# Shaping a minibinder against an archaeal dUTP diphosphatase

An exposed β-strand poses a particular chemical problem. Its backbone offers hydrogen bonds to any strand that lines up beside it, but a binder must also cover the nearby hydrophobic side chains and accommodate the acidic and polar ones among them. Our site of this kind lies on dUTP diphosphatase from Candidatus Pacearchaeota archaeon, and our binder has 63 residues. All structures and effects on binding here come from computation, not experiment.

Target: MNINSKTVKFIKKHNNATIPSRAHSSDSGYDITASDMSVVFNEKTGYISYIAYDTGISIEPPGNMYFLLYPRSSVRKYDLSLCNSVGVIDTSYRGNVVACFTPTFPTKSTDDIIIYNIGDRIAQLIPQLLLDITFEETSDINKTERDDGGFGSSGS

Starting binder: FDKSIFDKFADAMWANGYDGYKITVRLLVDEGLIVVTNKHPDLEEDDVYVFDAETNDFIEKVN

Here is the predicted structure of the unmutated complex.
């Protein structure tokens, strides 16, 4: 019956890890939950470099699937911006899924900023199909009605 | 948990004269441990210290 449904295997590496989940079947993202966290300080300045949230899970997608790691909309309520620590989770990646955030302003203390806690849904995974393409160099490409009119030949 | 533990353990490392590149304070909830890593670009190995998360007592230096 579910010919478009795919199975992604996962393991819990932490007792408090949770399965990725979505509230509605129409949601594109599967929420992931922090089971551990780390704060990384720049020793020379004392400023927080980033906060890493480890989900305690590892995933095994089918061979033509990978994941993008995106912030949740709730991130706007926090003093955090998602780092590119694991923004693309390749099909063959078997390490823990970790989301890293930088403070939105310089700070030396977690008490000065609003951060996610252990047990919070901190990010989401969006499944993608892996396309296998070949680039072919050419001296000319077809013309279209739009052509270069977006940010076109005017230098914009 | 008390979010100030991250700052307190980082401050303790600086107070003991560490001059590394990055100090990482990690809370391991399942183990009940705090693990402090001092990374330095000139060191071959990171310094790794383990503390009890409830009592904050030093347990061991791993590496």
């Amino acid at each position: 019956m579910n010919i478009n449904s795919k199975t992604v295997k996962f393991i819990k590496k932490h007792n408090n890890a949770t399965i990725p989940s979505r509230a509605h079947s129409s949601d594109s993202g599967y929420d992931i939950t922090a089971s551990d966290m780390s704060v990384v300080f720049n020793e020379k300045t004392g400023y927080i470099s980033y906060i890493a949230y480890d989900t305690g899970i590892s995933i095994e997608p089918p061979g033509n699937m990978y994941f993008l790691l995106y912030p949740r909309s709730s991130v706007r309520k926090y003093d955090l911006s998602l780092c590119n620590s694991v923004g693309v989770i390749d099909t063959s990646y078997r390490g823990n899924v970790v989301a890293c955030f930088t403070p939105t302003f310089p700070t030396k203390s977690t008490d000065d900023i609003i951060i996610y806690n252990i047990g919070d849904r901190i990010a989401q995974l969006i499944p993608q199909l892996l396309l296998d393409i070949t680039f072919e160099e050419t001296s000319d490409i077809n013309k279209t009605e739009r052509d270069d009119g977006g940010f076109g030949s005017s230098g914009s | 948990f008390d979010k100030s533990i991250f700052d307190k353990f980082a401050d303790a490392m600086w107070a003991n004269g560490y001059d590394g590149y990055k100090i990482t304070v990690r809370l391991l909830v399942d183990e009940g441990l705090i693990v402090v890593t001092n990374k330095h670009p000139d060191l071959e190995e990171d310094d790794v210290y383990v503390f009890d998360a409830e009592t904050n007592d030093f347990i061991e230096k791993v590496n």

In the starting model, binder I23, V25 and L27 pair through their backbones with target F41, V39 and M37, while the binder's first helix lies across these side chains and reaches target S109 and T110. Each round modifies the parent sequence, meaning the best design so far.

## Round 1: K22Y, I23Y, V29I

Compared with the parent sequence, this variant is predicted to bind more weakly. In the parent, binder K22 rests on target V40, I23 pairs with target F41, and V29 meets target I118. The variant cannot be placed reliably, so crowding by the tyrosines is only a possibility.

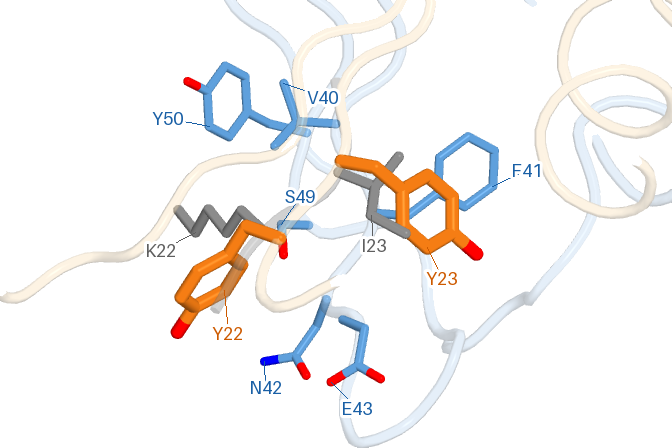
Binder I23Y and K22Y near target V40, F41 and E43, with old side chains gray, new ones orange and target residues blue. Dashes in these pictures mark polar contacts in a single prediction; the text goes by what most predictions agree on, which may be fewer bonds.

## Round 2: T24I, D30E

The modelled interaction is greatly weakened. Binder T24 originally lies against target V40, and D30 hydrogen-bonds to the backbone of target N15. Both replacements are larger, but without a trustworthy model we cannot say which is responsible.

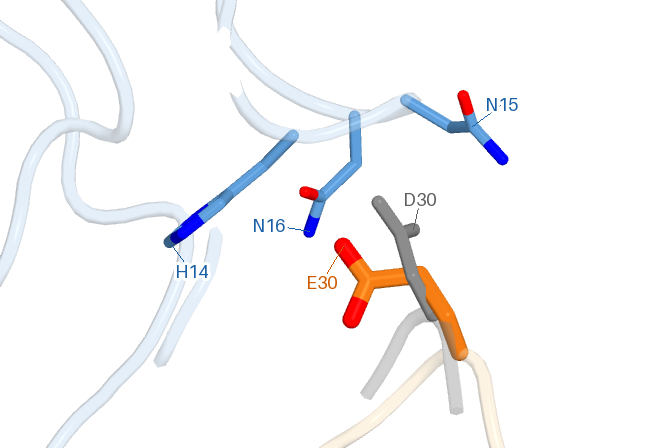
D30E beside target H14, N15 and N16.

## Round 3: L28V, V29K

With these substitutions, the binder roughly matches the parent sequence in predicted binding. Binder position 28 only grazes target D36 either way. K29 keeps valine's contact with target I118, plausibly through its hydrocarbon stem, but loses the backbone hydrogen bond to D36.

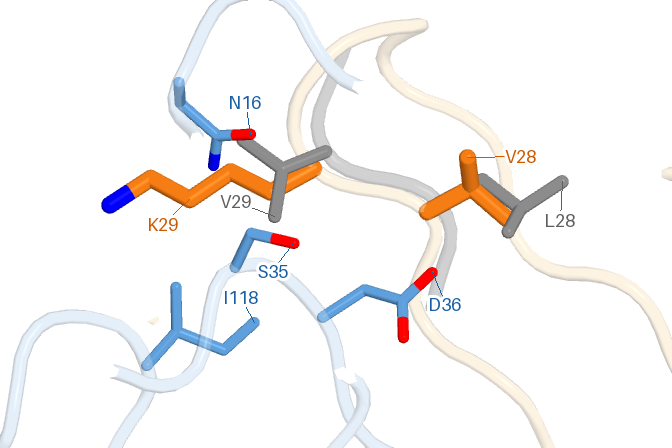
V29K and L28V near target D36 and I118.

## Round 4: A10M, L28K

Bearing this pair, the binder is expected to bind less strongly. Binder A10 sits against target F41, where methionine may lack room, whereas L28 is peripheral. No dependable structure emerges to test that inference.

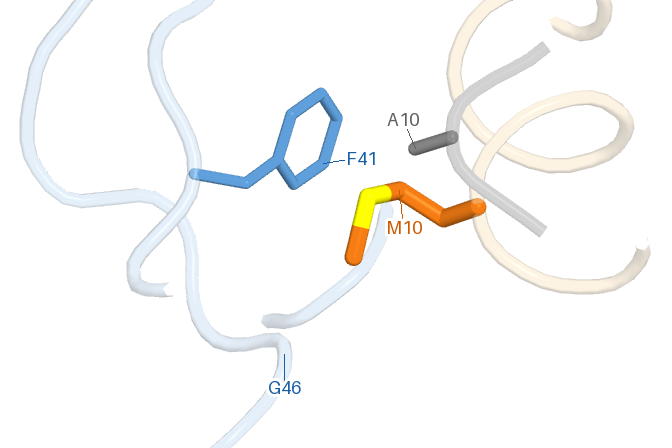
A10M near target F41 and G46.

## Round 5: W14F, K22E

Against the parent sequence, the variant is predicted to bind more tightly, and both substitutions carry forward. Binder F14 covers target F41, E43 and G46 as tryptophan did, and E22 replaces lysine against target V40. Such similar contacts leave the gain unexplained.

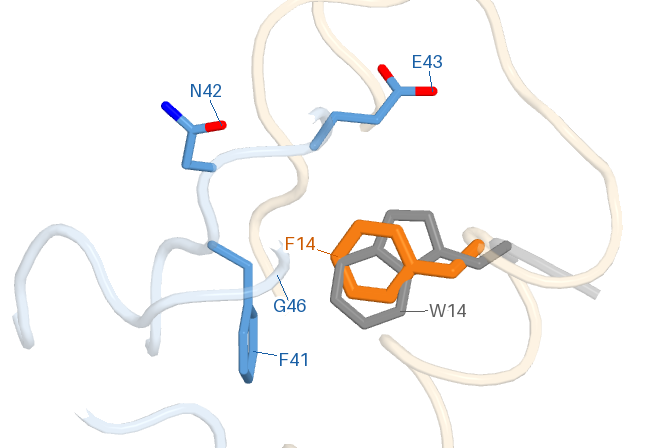
W14F with target F41, E43 and G46.

## Round 6: V29I, D30E

The computed interaction is essentially preserved. Binder I29 still touches target I118, though its backbone bond to target D36 disappears. The longer E30 trades contact with target H14 for N16, bonding to the backbones of both N15 and N16. Glutamate can evidently fit, which casts suspicion on T24I in round 2.

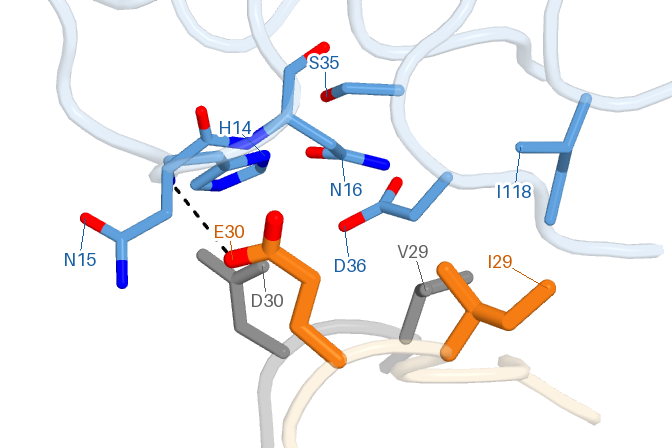
D30E and V29I near target N15, N16, D36 and I118.

## Round 7: F6W, E22N, D30G

With these in place, the binder falls far below the parent sequence in predicted binding. Tryptophan enlarges binder F6, which nestles against target M37 and V39. Asparagine shortens the side chain over target V40, and glycine removes the one reaching target N15. The variant's placement is too uncertain to separate these effects.

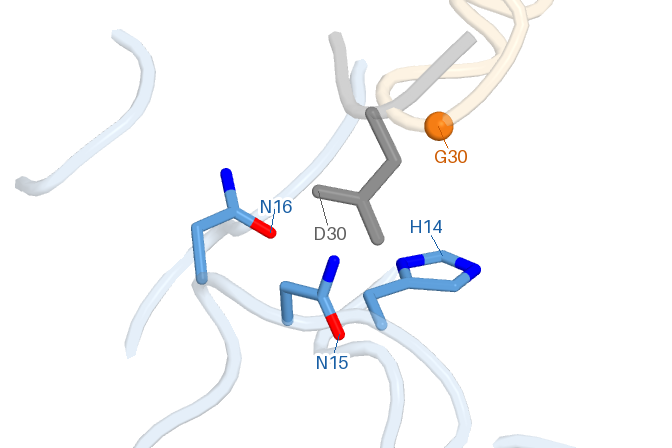
D30G near target H14, N15 and N16, with the variant laid onto the earlier design's pose.

## Round 8: D7S, R26N

Carrying these substitutions, the binder is predicted to bind more strongly and becomes the parent sequence. Binder S7 keeps aspartate's hydrogen bonds to target S109 and T110 without placing a negative charge near target D111. Binder N26 exchanges arginine's salt bridges to target D36 and D54 for a hydrogen bond to target S38. Either change could account for the gain.

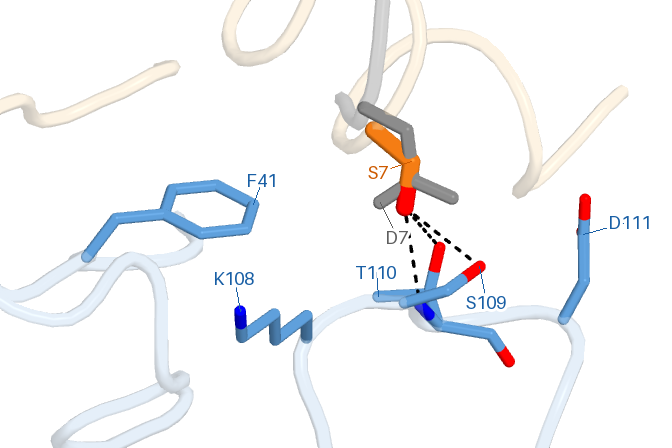
D7S beside target S109, T110 and D111.

## Round 9: D19H, E22L

Relative to the parent sequence, predicted binding is weaker. Binder H19 presses against target E43, which aspartate only brushed, and L22 keeps the contact with target V40. Binder F6 slips away from target S38, but the contacts offer no clear cause.

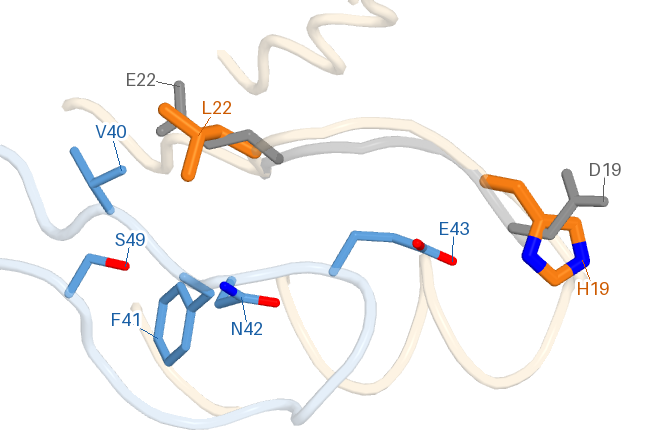
E22L and D19H near target V40 and E43.

## Round 10: K8E, D19A, N38L

The modelled interaction is greatly strengthened, and all three substitutions enter the parent sequence. None of the new side chains steadily touches the target; of the old ones, only binder D19 skimmed target E43. Elsewhere, binder F6 gains target T110 and S7 gains target F41, while binder F14 leaves E43. The benefit may be indirect, through the binder's fold or the seating of its helix.

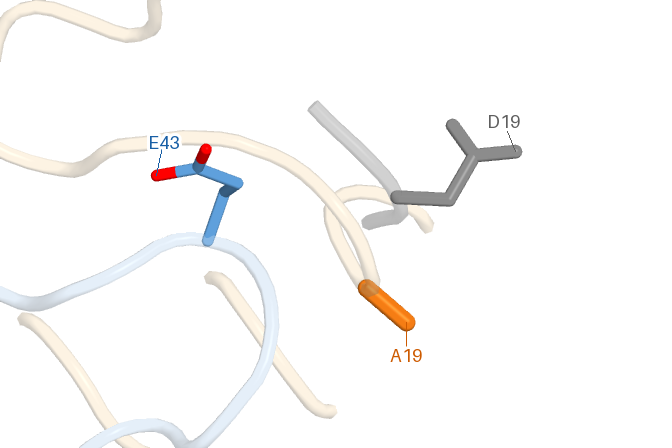
D19A near target E43.

## Round 11: S4K, Y21R, V29K

With this trio, the binder underperforms the parent sequence in the prediction. Binder K4 reaches target D111 more fully than serine but forms no salt bridge. R21 remains marginal near target E43, and K29 keeps valine's contacts. Binder S7 loses its hydrogen bond to target S109, which may contribute.

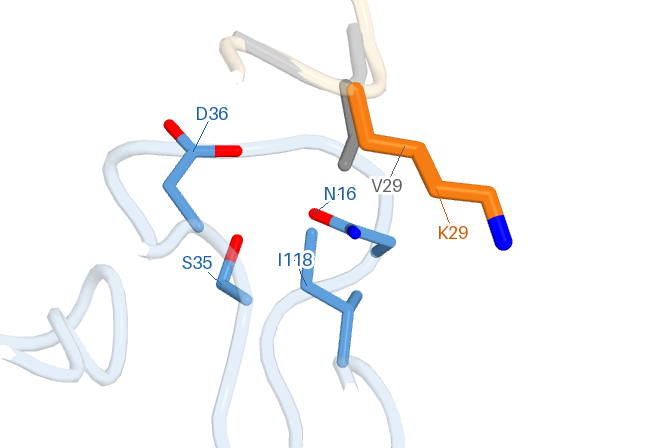
V29K near target D36 and I118.

## Round 12: S4Y, S7A, Y21K

Bearing these changes, the binder is expected to bind much less strongly. Binder A7 lacks the hydroxyl that bonded to target S109 and also loses target F41. Y4 gains a backbone bond to target D111, K21 stays peripheral, and binder F1 leaves target M37 and I118. The missing hydroxyl is a plausible cause, though it is not tested alone.

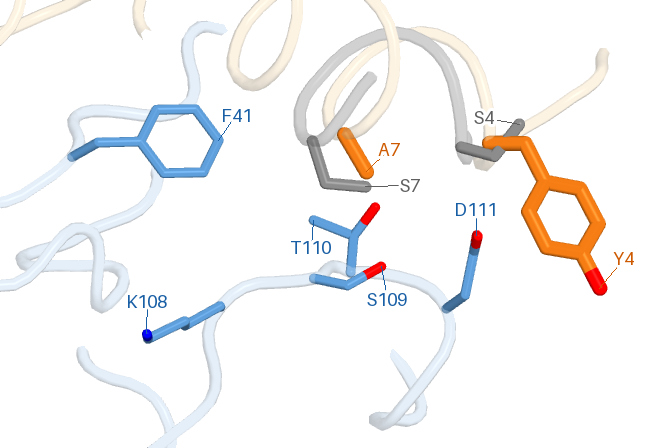
S7A and S4Y near target F41, S109 and D111.

## Round 13: F1Y, L28K

Variant and parent sequence are predicted to bind about equally. Binder Y1 gives up target M37 but hydrogen-bonds to the backbone of target I118. K28 forms a salt bridge with target D36, while binder V29 loses its bond there, so gains and losses may cancel. This tolerance of lysine points toward A10M as the problem in round 4.

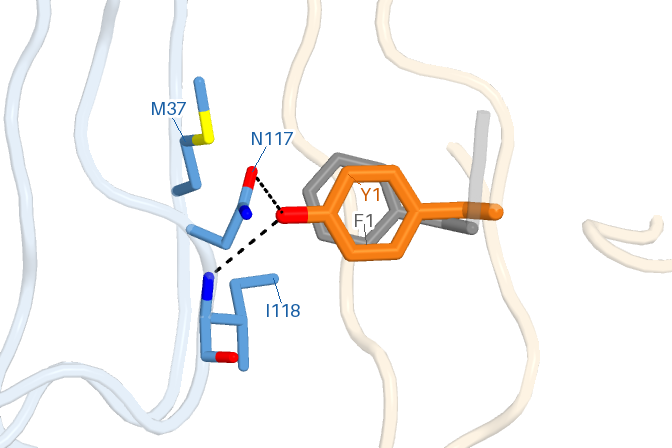
F1Y beside target M37, N117 and I118.

## Round 14: S7Y, I23F

The computed interaction is severely weakened, and the complex cannot be modelled with confidence. Binder S7 and I23 both adjoin target F41 in the parent sequence, so aromatic rings here may overcrowd the meeting of helix and strand.

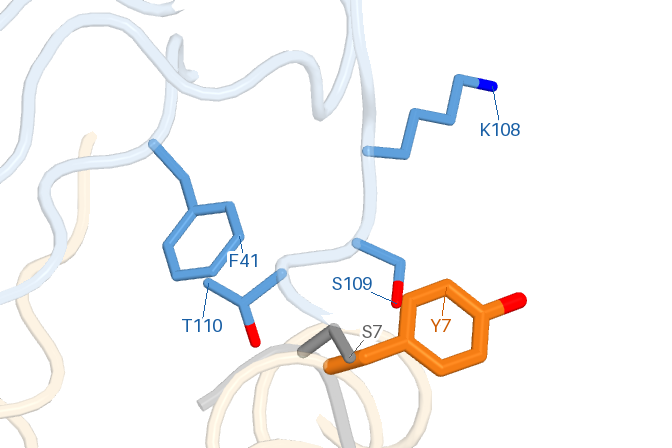
S7Y near target F41, S109 and T110.

## Round 15: F1L, F14W, L28V

With these substitutions, the binder is about level with the parent sequence in predicted binding. Binder L1 loses target I118 and hardly reaches target M37, while V28 remains marginal. W14 covers target F41 and G46 as phenylalanine does, suggesting that either ring serves.

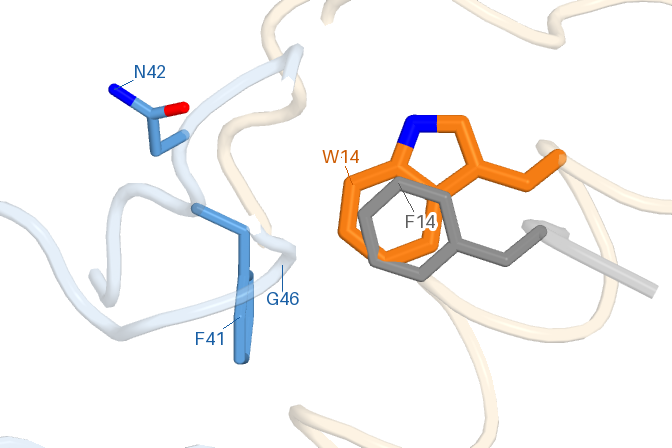
F14W with target F41, N42 and G46.

## Round 16: F6W, E22T, D30P

Bearing this set, the binder is predicted to bind far less strongly. Binder W6 adds target F41 to its contacts, but binder F1 loses target M37 and I118, perhaps displaced by the larger ring. T22 trades target V40 for a hydrogen bond to target E43, and P30 abandons target H14 and N15. As in round 7, the three positions change together, so no single cause is established.

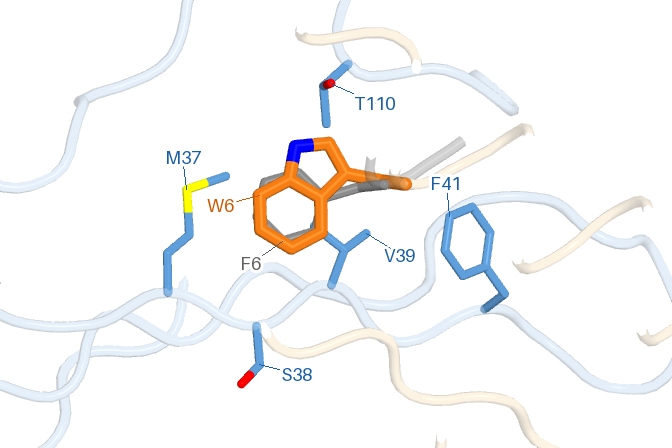
F6W among target M37, V39, F41 and T110.

## Round 17: S7E, N26F

Versus the parent sequence, expected binding is much weaker. Binder E7 still bonds to target S109 but loses target F41, and binder K3 and F6 lose side-chain contact with target T110. F26 lies against target S38, as asparagine did. Glutamate's length may unseat the helix, although the new ring could also matter.

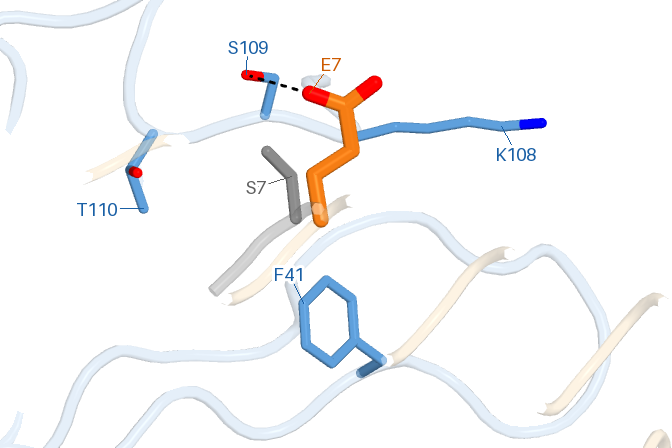
S7E near target F41, S109 and T110.

## Round 18: S7D, F14R

The predicted interaction is largely preserved. Binder D7 bonds to target S109 and T110 despite the nearby negative charge of target D111. R14 only skims target F41 and G46, which phenylalanine covered. Position 7 thus seems to care more about size and hydrogen bonding than charge.

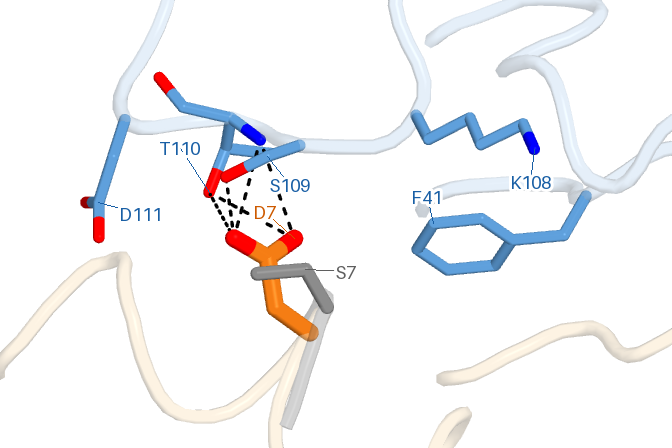
S7D beside target S109, T110 and D111.

## The resulting design

The best design comes from round 10 and carries D7S, K8E, W14F, D19A, K22E, R26N and N38L. Its interface is modelled with confidence, and it is predicted to bind far better than the starting binder.

Final binder: FDKSIFSEFADAMFANGYAGYEITVNLLVDEGLIVVTLKHPDLEEDDVYVFDAETNDFIEKVN

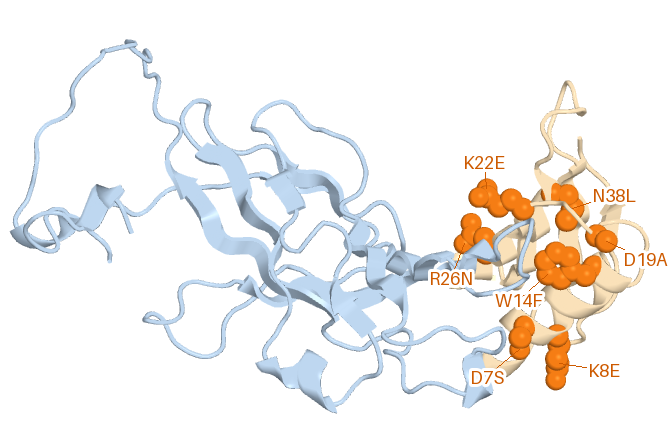
The final complex, with the target pale blue, the binder pale orange and side chains that differ from the start as orange spheres.

## What this target wants

The predictions favor a binder strand whose positions 23, 25 and 27 pair with target F41, V39 and M37, and a helix that fits closely alongside. On that helix they favor phenylalanine at 6 against target M37 and V39, alanine at 10 against target F41, and a short hydrogen-bonding residue, serine or aspartate, at 7 beside target S109. Binder K3 anchors the helix near target T110.

Binder E22 and T24 cover target V40, and N26 meets target S38 without needing arginine's salt bridges. An acidic side chain at binder position 30 suits the backbone of target N15. Positions 1, 14, 28 and 29 accept some variety, and the combination of E8, A19 and L38 is favored despite lying outside steady contact.

The models disfavor added bulk at binder positions 6, 10, 23 and 24, alanine or long side chains at 7, and glycine or proline at 30. Every round changes several residues at once, so these single-position preferences remain inferences.